Mutating a minibinder against a bifunctional sulfate adenylyltransferase

The surface this binder covers is a patchwork of helices and loops, where methionine, proline, leucine and aromatic side chains offer nonpolar packing, and arginines and histidines offer polar partners. It belongs to the bifunctional sulfate adenylyltransferase subunit 1/adenylylsulfate kinase protein from Rhodanobacteraceae, and the sequence used here may be a single domain of it.

Target sequence: MHDHTREHAPRWILRPRQQRWLERLLDNELAPLHGFLGRADYDSVLAAMHLADGTPWPFPVTLDVDEAFAATLDAGARIALCSPHGEPLARLDLSDIYYPDHLREVRLLYGHMDRRHPAIVQLLRHTGAVYLGGRVHDWRGVAVPRRPLDDAVGMVSSSHDLWGGNGSLHAIEPVGACVSHLLH

Starting minibinder, 65 residues in three helices: MSEEELEALEAIRARALLAYAEYKGITPRELLEEFEYQVAIYGDADAGEFYPAAEVLRAYLESQE

Backbone model:
């Protein structure tokens, strides 16, 4: 069944850092994760570096948003995650909304509170107050519907012009491929 | 946080990172190299998720030498 969420959903414009984590998820580089952590997994990863089910996992893979955006969401919302240019990249099926304790997060991740440290500044000053947990679904490979103008031009470069693999192929698979292999 | 509490936390996190490396089928050194690569590509601020893990793992491996 076609999902119409892409065109009418609440839209979150990803910051570059958030998009990088989304792309790792969509590229299956973070197996067994298929989305951003809910509260239980988040708390467990911070406290003990494993998911709630015991699977070893050292990263709080989270999606932060501001309270204003979070306030627009209903339970079970489906959210369009968009590139900084507005292109929808994925659907997030919301399963959890929670308020992290960023000071506790800094203490547990770094063991100190040096506010001059760049990563701590990023966490404390540039991270939204609300985290969204849920499964993500890739929209990058969805075929673009043909339009009358496209037919008139007659040059739509075939059924493969939406493909991740057609263009730069393996030559543009630098860091992600390496990390994906090691993070499996 | 006291110095003793910090040391205990780092030991716990180091053991967890070793378990993660084993889960992924790589050596702890290989895991550290991947974390350091991510920090090198994106910088300390933007690679925040990898940075603290790299610091803990590096300190642990150096302590074993």
């Amino acid at each position: 069944m076609h999902d119409h969420t892409r065109e009418h959903a609440p839209r979150w414009i990803l910051r570059p850092r958030q998009q990088r984590w989304l792309e790792r998820l969509l590229d299956n580089e973070l197996a067994p994760l298929h989305g951003f952590l809910g509260r239980a997994d988040y708390d467990s990863v911070l406290a003990a570096m494993h998911l709630a089910d015991g699977t070893p996992w050292p990263f709080p893979v989270t999606l932060d948003v501001d309270e204003a955006f979070a306030a627009t969401l209903d339970a079970g919302a489906r959210i369009a995650l968009c590139s900084p240019h507005g292109e929808p990249l994925a659907r997030l099926d919301l399963s959890d909304i929670y308020y992290p304790d960023h000071l506790r997060e800094v203490r547990l991740l770094y063991g100190h509170m040096d506010r001059r440290h760049p990563a701590i500044v990023q966490l404390l000053r540039h991270t939204g107050a609300v985290y969204l947990g849920g499964r993500v679904h890739d929209w990058r490979g969805v075929a673009v519907p043909r339009r009358p103008l496209d037919d008139a031009v007659g040059m739509v470069s075939s059924s493969h012009d939406l493909w991740g693999g057609n263009g730069s192929l393996h030559a543009i698979e630098p860091v992600g491929a390496c990390v994906s292999h090691l993070l499996h | 946080m006291s110095e003793e509490e910090l040391e205990a936390l780092e030991a716990i996190r180091a053991r967890a990172l070793l378990a993660y490396a084993e889960y992924k089928g790589i050596t702890p050194r290989e895991l550290l190299e991947e974390f350091e690569y991510q920090v090198a590509i994106y910088g300390d601020a933007d690679a925040g998720e990898f940075y603290p893990a790299a610091e803990v793992l590096r300190a642990y491996l150096e302590s074993q030498e």

All structures here are computer models, and each effect on binding is predicted from them rather than measured. Every variant is made from the reference, meaning the best design so far, and compared with it. Mutations are always in the binder, and target residues are identified as such.

What happens when the starting design takes Y42L and G48N? Predicted binding stays about the same, and neither mutation is kept. In helix 2, Y42 rests against target R20, which the smaller leucine only grazes. In helix 3, N48 preserves the glycine's backbone hydrogen bond to target Y110, adds a hydrogen bond to target R17 and meets target A119. The gain and the loss may offset each other.

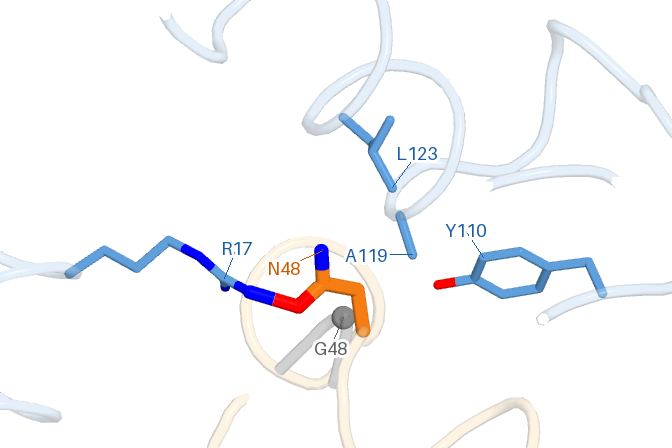
G48N near target R17, Y110 and A119, with the old residue gray, the new side chain orange and target residues blue. Here and below, any dashes link polar atoms that lie close in one sampled model; the description keeps to bonds found in a majority of the models.

What do Q38E and P52A do? They strengthen predicted binding, and this variant becomes the reference. In helix 2, the hydrogen bond from Q38 to target R24 becomes a salt bridge, as suits a glutamate facing an arginine. In helix 3, A52 retains the proline's contact with target Y110 but not with target L109. The binder shifts, bringing A53 onto target F59. Charge pairing and a more relaxed helix are both plausible causes, and this variant cannot separate them.

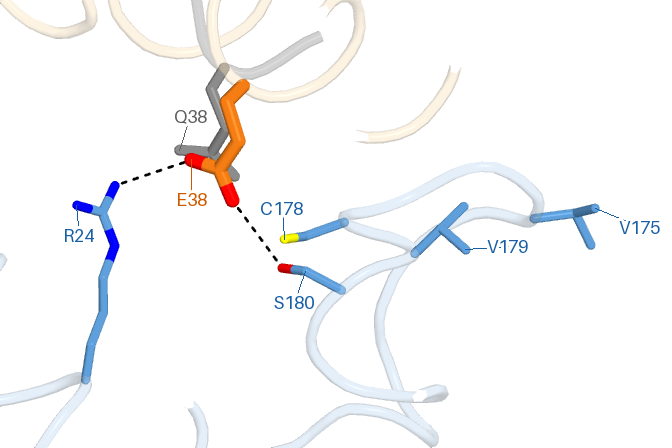
Q38E beside target R24, C178 and S180.

How does the loop before helix 3 respond to D44G and A45D? Predicted binding is weaker, so the reference stands. Position 44 only brushes target A119 either way, and D45 lies against target P118 as the alanine does. Nearby, Y51 loses its packing against target H117. These small differences explain little, though glycine may make the loop too flexible.

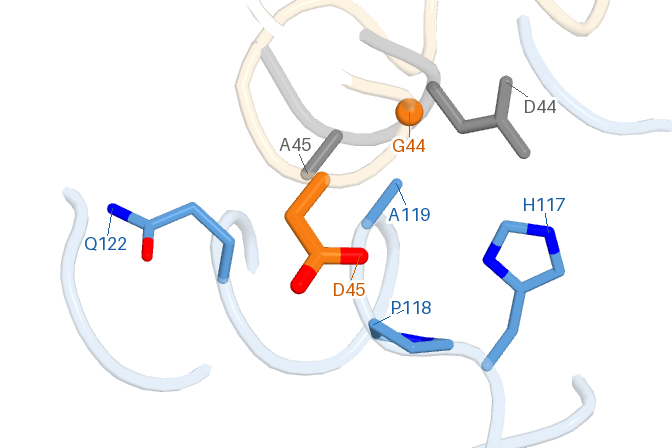
D44G and A45D with target H117, P118, A119 and Q122.

What about A19Y with E38W? This pair makes predicted binding much weaker. Tryptophan gives up the salt bridge to target R24 and hardly reaches that residue, so its bulk earns little in return. In helix 1, Y19 meets target P56 just as the small alanine does. The lost charge pair is a likely cost, although crowding at position 19 could contribute.

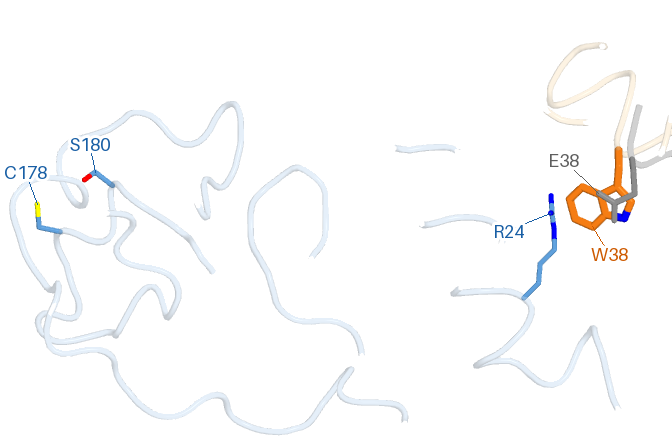
E38W near target R24, C178 and S180.

How do Y42H and E49P compare with the reference? There is little change in predicted binding, and they are not carried forward. Histidine takes over the tyrosine's ring contact with target R20. In helix 3, P49 stays against target F59 but cannot form the glutamate's salt bridge to target R17, while Y51 gains contact with target Y110. That salt bridge therefore seems dispensable, at least in this combination.

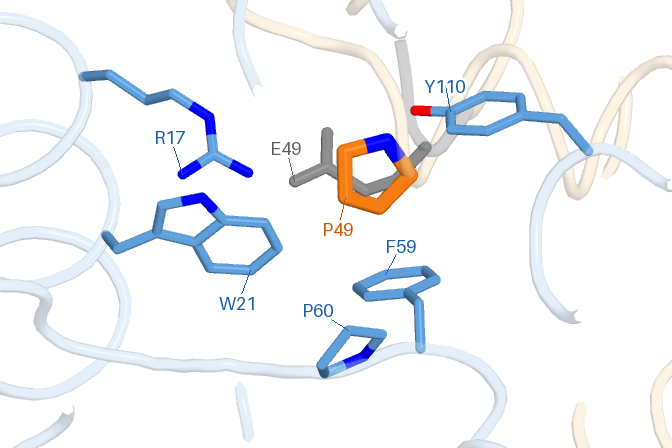
E49P among target R17, W21, F59 and P60.

What follows from Y20L and E49W? Weaker binding is predicted. In helix 1, Y20 spans target P56, W57 and P58, whereas leucine reaches only the latter two, and Y23 also leaves target P56. W49 trades the salt bridge for packing against target W21, F59, P60 and V61. Aromatic rings sit well against prolines, so thinner coverage of that loop may outweigh the new nonpolar contacts.

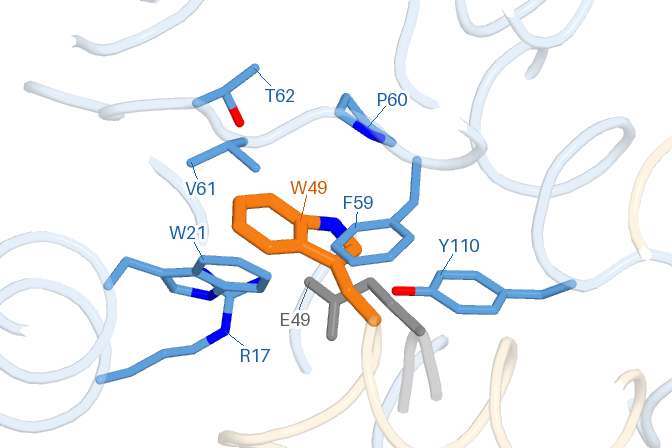
E49W with target R17, W21, F59, P60 and V61.

What if helix 1 carries L17R and A19G? Predicted binding weakens sharply. L17 nestles against target M49 and P58, while the arginine holds only target M49 and brings a charge to a nonpolar patch. Glycine removes the methyl group that meets target P56 and may also loosen the helix. The binder moves, and L6 comes away from target G111. Either mutation could be responsible.

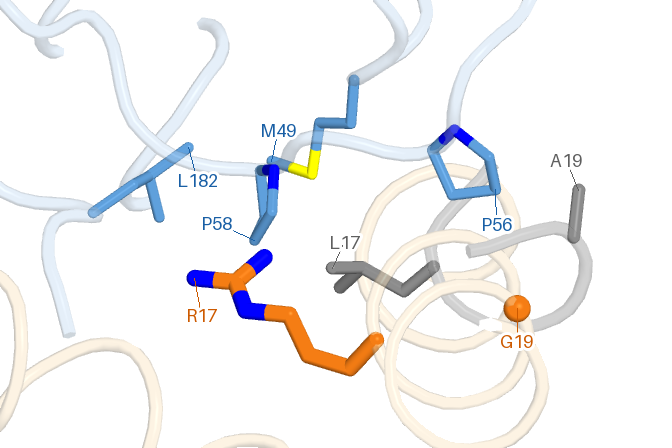
L17R and A19G beside target M49, P56 and P58.

And if helix 3 carries F50Y and V56S? Predicted binding is stronger, and both mutations enter the reference. Y50 keeps the phenylalanine's aromatic contacts with target W21 and F59 and extends to target R24. Position 56 makes no consistent target contact as either residue. The binder also resettles, placing I12 against target M49 and A16 against target P56 and W57. The contacts point toward the tyrosine, but an indirect effect of the serine remains possible.

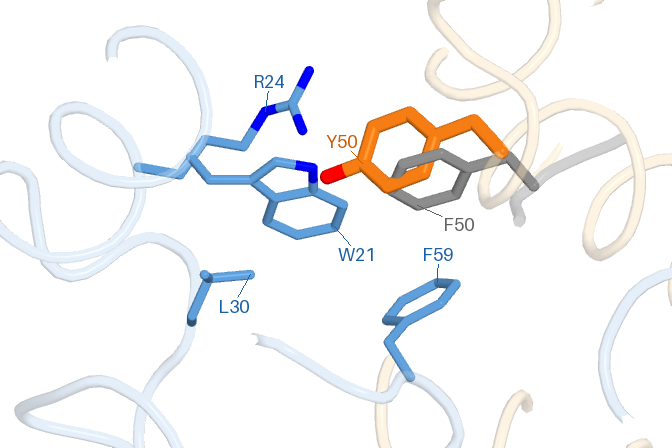
F50Y among target W21, R24, L30 and F59.

Where do Y42D and E49V lead? They lead to weaker predicted binding. D42 abandons the packing against target R20 for a salt bridge with target R24, already the partner of E38. V49 still touches target W21 and F59, but loses target L109 and the salt bridge to target R17. As the binder shifts, A16 leaves the target's P56 to P58 stretch. The new charge pair apparently cannot cover the combined losses.

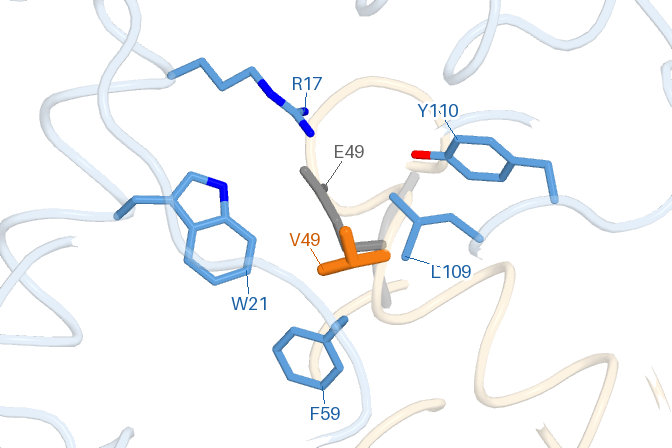
E49V near target R17, W21, F59 and L109.

What does Y42L do alongside A53E? Predicted binding is essentially level, so the reference is unchanged. This time leucine lies against target R17 and R20. In helix 3, A53 sits against target F59, while glutamate only skims that mostly nonpolar neighborhood. The binder repositions, with E10 gaining a hydrogen bond to target H112 and R13 losing one to the backbone of target L109, which may amount to an even trade.

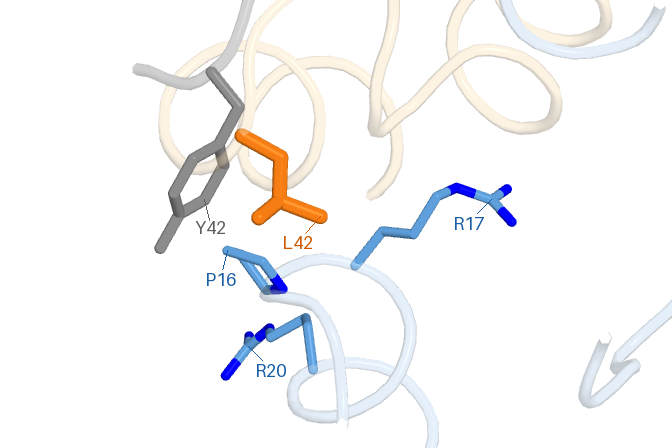
Y42L with target P16, R17 and R20.

How do Y42E and G48H fare? Binding is predicted to be weaker. E42 keeps the packing against target R20 and adds a salt bridge to it, and H48 meets target Y110 more fully than glycine does. Elsewhere, however, E38 comes close to the like charge of target E29, and I12 and A16 lose packing. These wider changes may cost more than the local contacts return.

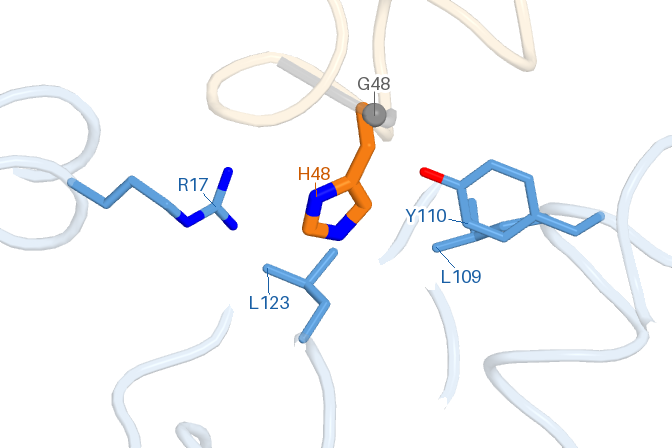
G48H beside target R17, L109 and Y110.

What comes of placing R13Y and L17F in helix 1? The result is weaker predicted binding. R13 hydrogen bonds to the backbone of target L108 and L109, whereas tyrosine bonds to the backbone of target L46. F17 keeps target P58 and adds target M49, but the binder shifts and both I12 and A16 lose contacts. Two bulky rings may fit this face of the helix poorly.

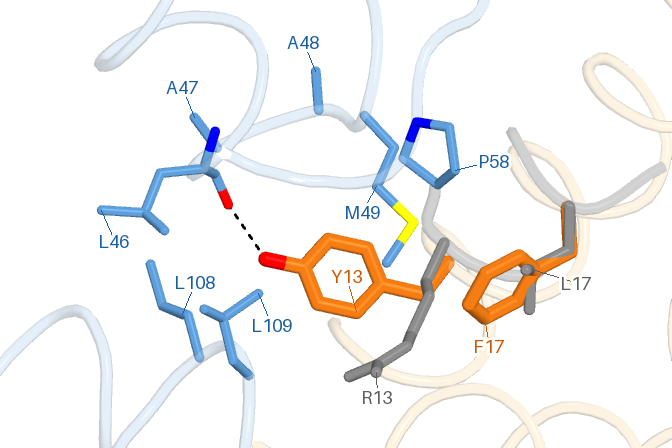
R13Y and L17F with target L46, M49, P58, L108 and L109.

What about R13Q and A16G in the same helix? Predicted binding grows stronger, making this the new reference. Q13 retains the packing against target M49 and the hydrogen bond to the backbone of target L108, and bonds to target H112 in place of target L109. G16 gives up the alanine's contacts with target P56, W57 and P58. The binder shifts so that L9 meets target G111, I12 meets target A48, and L17 moves from target P58 to target M49. Smaller residues may let the helix seat differently, though neither mutation is tested alone.

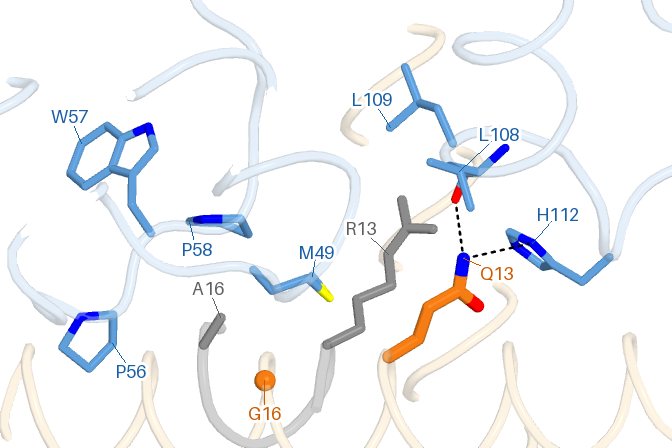
R13Q and A16G with target M49, P56, P58, L108 and H112.

What is the effect of D44E and A53F? Predicted binding hardly moves, and neither is retained. The longer E44 reaches a hydrogen bond with target H117, and F53 spreads beyond target F59 to target M49, P58 and L109. Meanwhile, L6 and Q13 lose interactions with target H112. There appears to be room for a ring at position 53, but filling it brings no net benefit here.

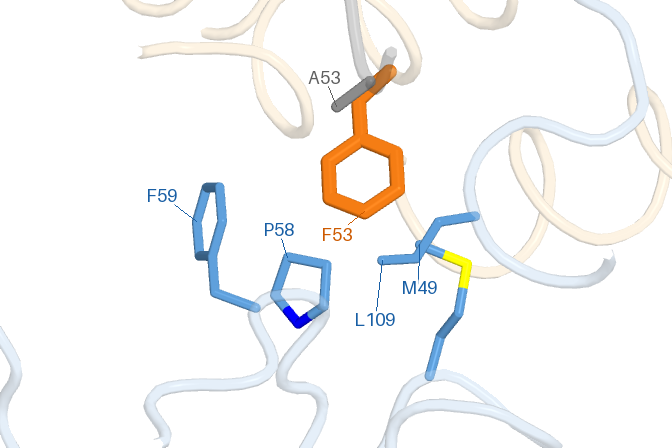
A53F among target M49, P58, F59 and L109.

How does the design take D46N and E49R? Its predicted binding is weaker. In the loop, D46 makes a backbone hydrogen bond to target R17, while N46 turns to target R20. R49 loses the salt bridge to target R17, gaining one to target E105 and a hydrogen bond to the backbone of target P60. Both mutations make the binder more positive near target arginines, which may outweigh the new bonds.

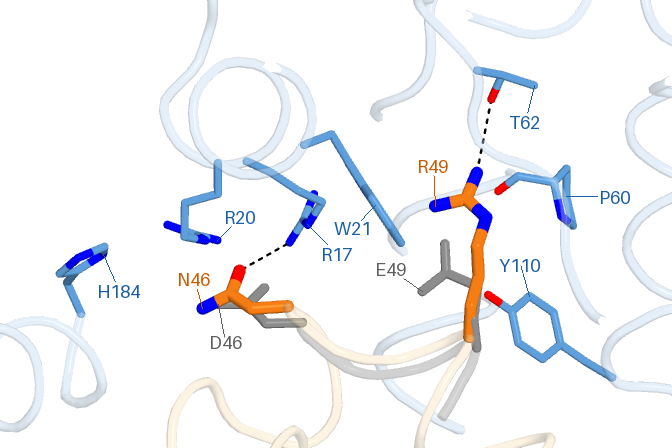
D46N and E49R near target R17, R20, W21 and P60.

What happens with G16K and Y20I? Far weaker binding is predicted. Where glycine scarcely meets target M49, lysine lies against target A48 and M49 and hydrogen bonds to the backbone of target A47. I20 keeps the tyrosine's partners, target P56, W57 and P58. Yet M1, L9 and I12 lose target R107, L108 and A48, respectively. The long lysine may displace the start of helix 1, and branched isoleucine may be a poor substitute for a flat ring.

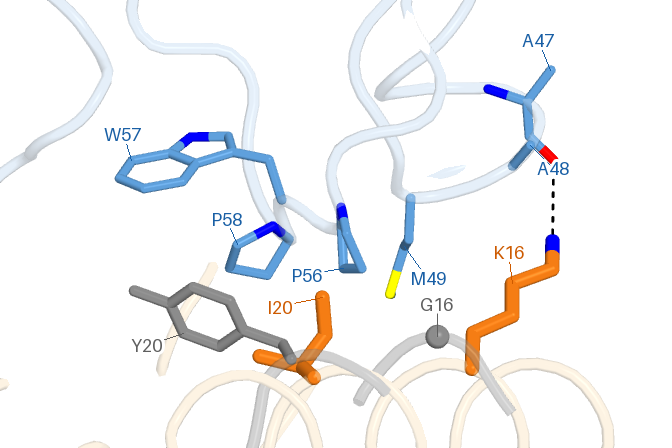
G16K and Y20I with target A47, A48, M49, P56, W57 and P58.

What do D46E and Y50F change? Predicted binding is about equal, and the reference stays. E46 preserves the backbone hydrogen bond to target R17, adding a salt bridge to target R20 and a hydrogen bond to target Q122. F50 still fits against target W21, R24 and F59, but lacks the tyrosine's hydrogen bond to target R24. Either that bond matters little or the gains at position 46 compensate for it.

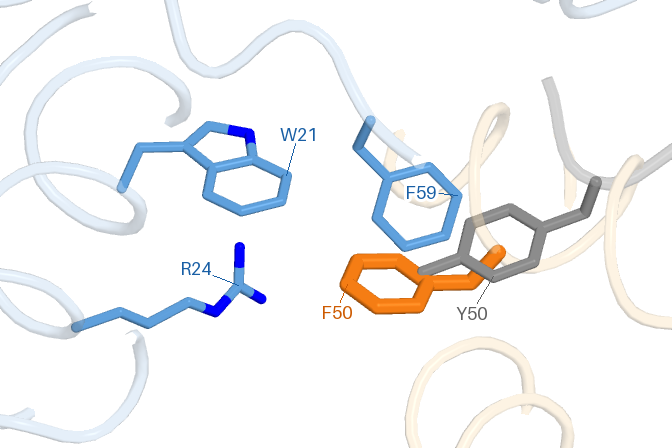
Y50F beside target W21, R24 and F59.

The best design overall carries R13Q, A16G, Q38E, F50Y, P52A and V56S. Its predicted binding is much stronger than that of the starting design, and its interface is modelled with confidence.

Final sequence: MSEEELEALEAIQARGLLAYAEYKGITPRELLEEFEYEVAIYGDADAGEYYAAAESLRAYLESQE

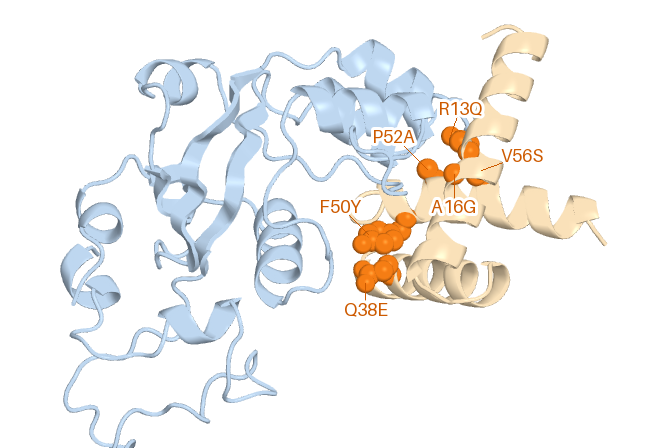
The final complex, with the target pale blue, the binder pale orange and side chains that differ from the start as orange spheres.

What does this target want from a binder? Because mutations come in pairs, preferences at single positions are inferences. Along helix 1, the predictions favor glutamine at 13 for target L108 and H112 together with glycine at 16, leucine at 17 against target M49, and alanine at 19 with tyrosines at 20 and 23 over the loop around target P56. In helices 2 and 3, they favor glutamate at 38 facing target R24, an aromatic ring at 50 against target W21 and F59, and alanine at 52 beside target Y110. Position 53 tolerates varied side chains, and position 42 accepts tyrosine, histidine or leucine.

The predictions disfavor variants with lysine at 16, arginine at 17, rings at both 13 and 17, aliphatic replacements for Y20, tryptophan at 38 or an acid at 42. Glutamate is a sound default at 49, where proline is tolerated but variants with tryptophan, valine or arginine fall behind. Several variants add a salt bridge or broader packing without improving predicted binding, so each new contact is best weighed against what the rest of the interface gives up.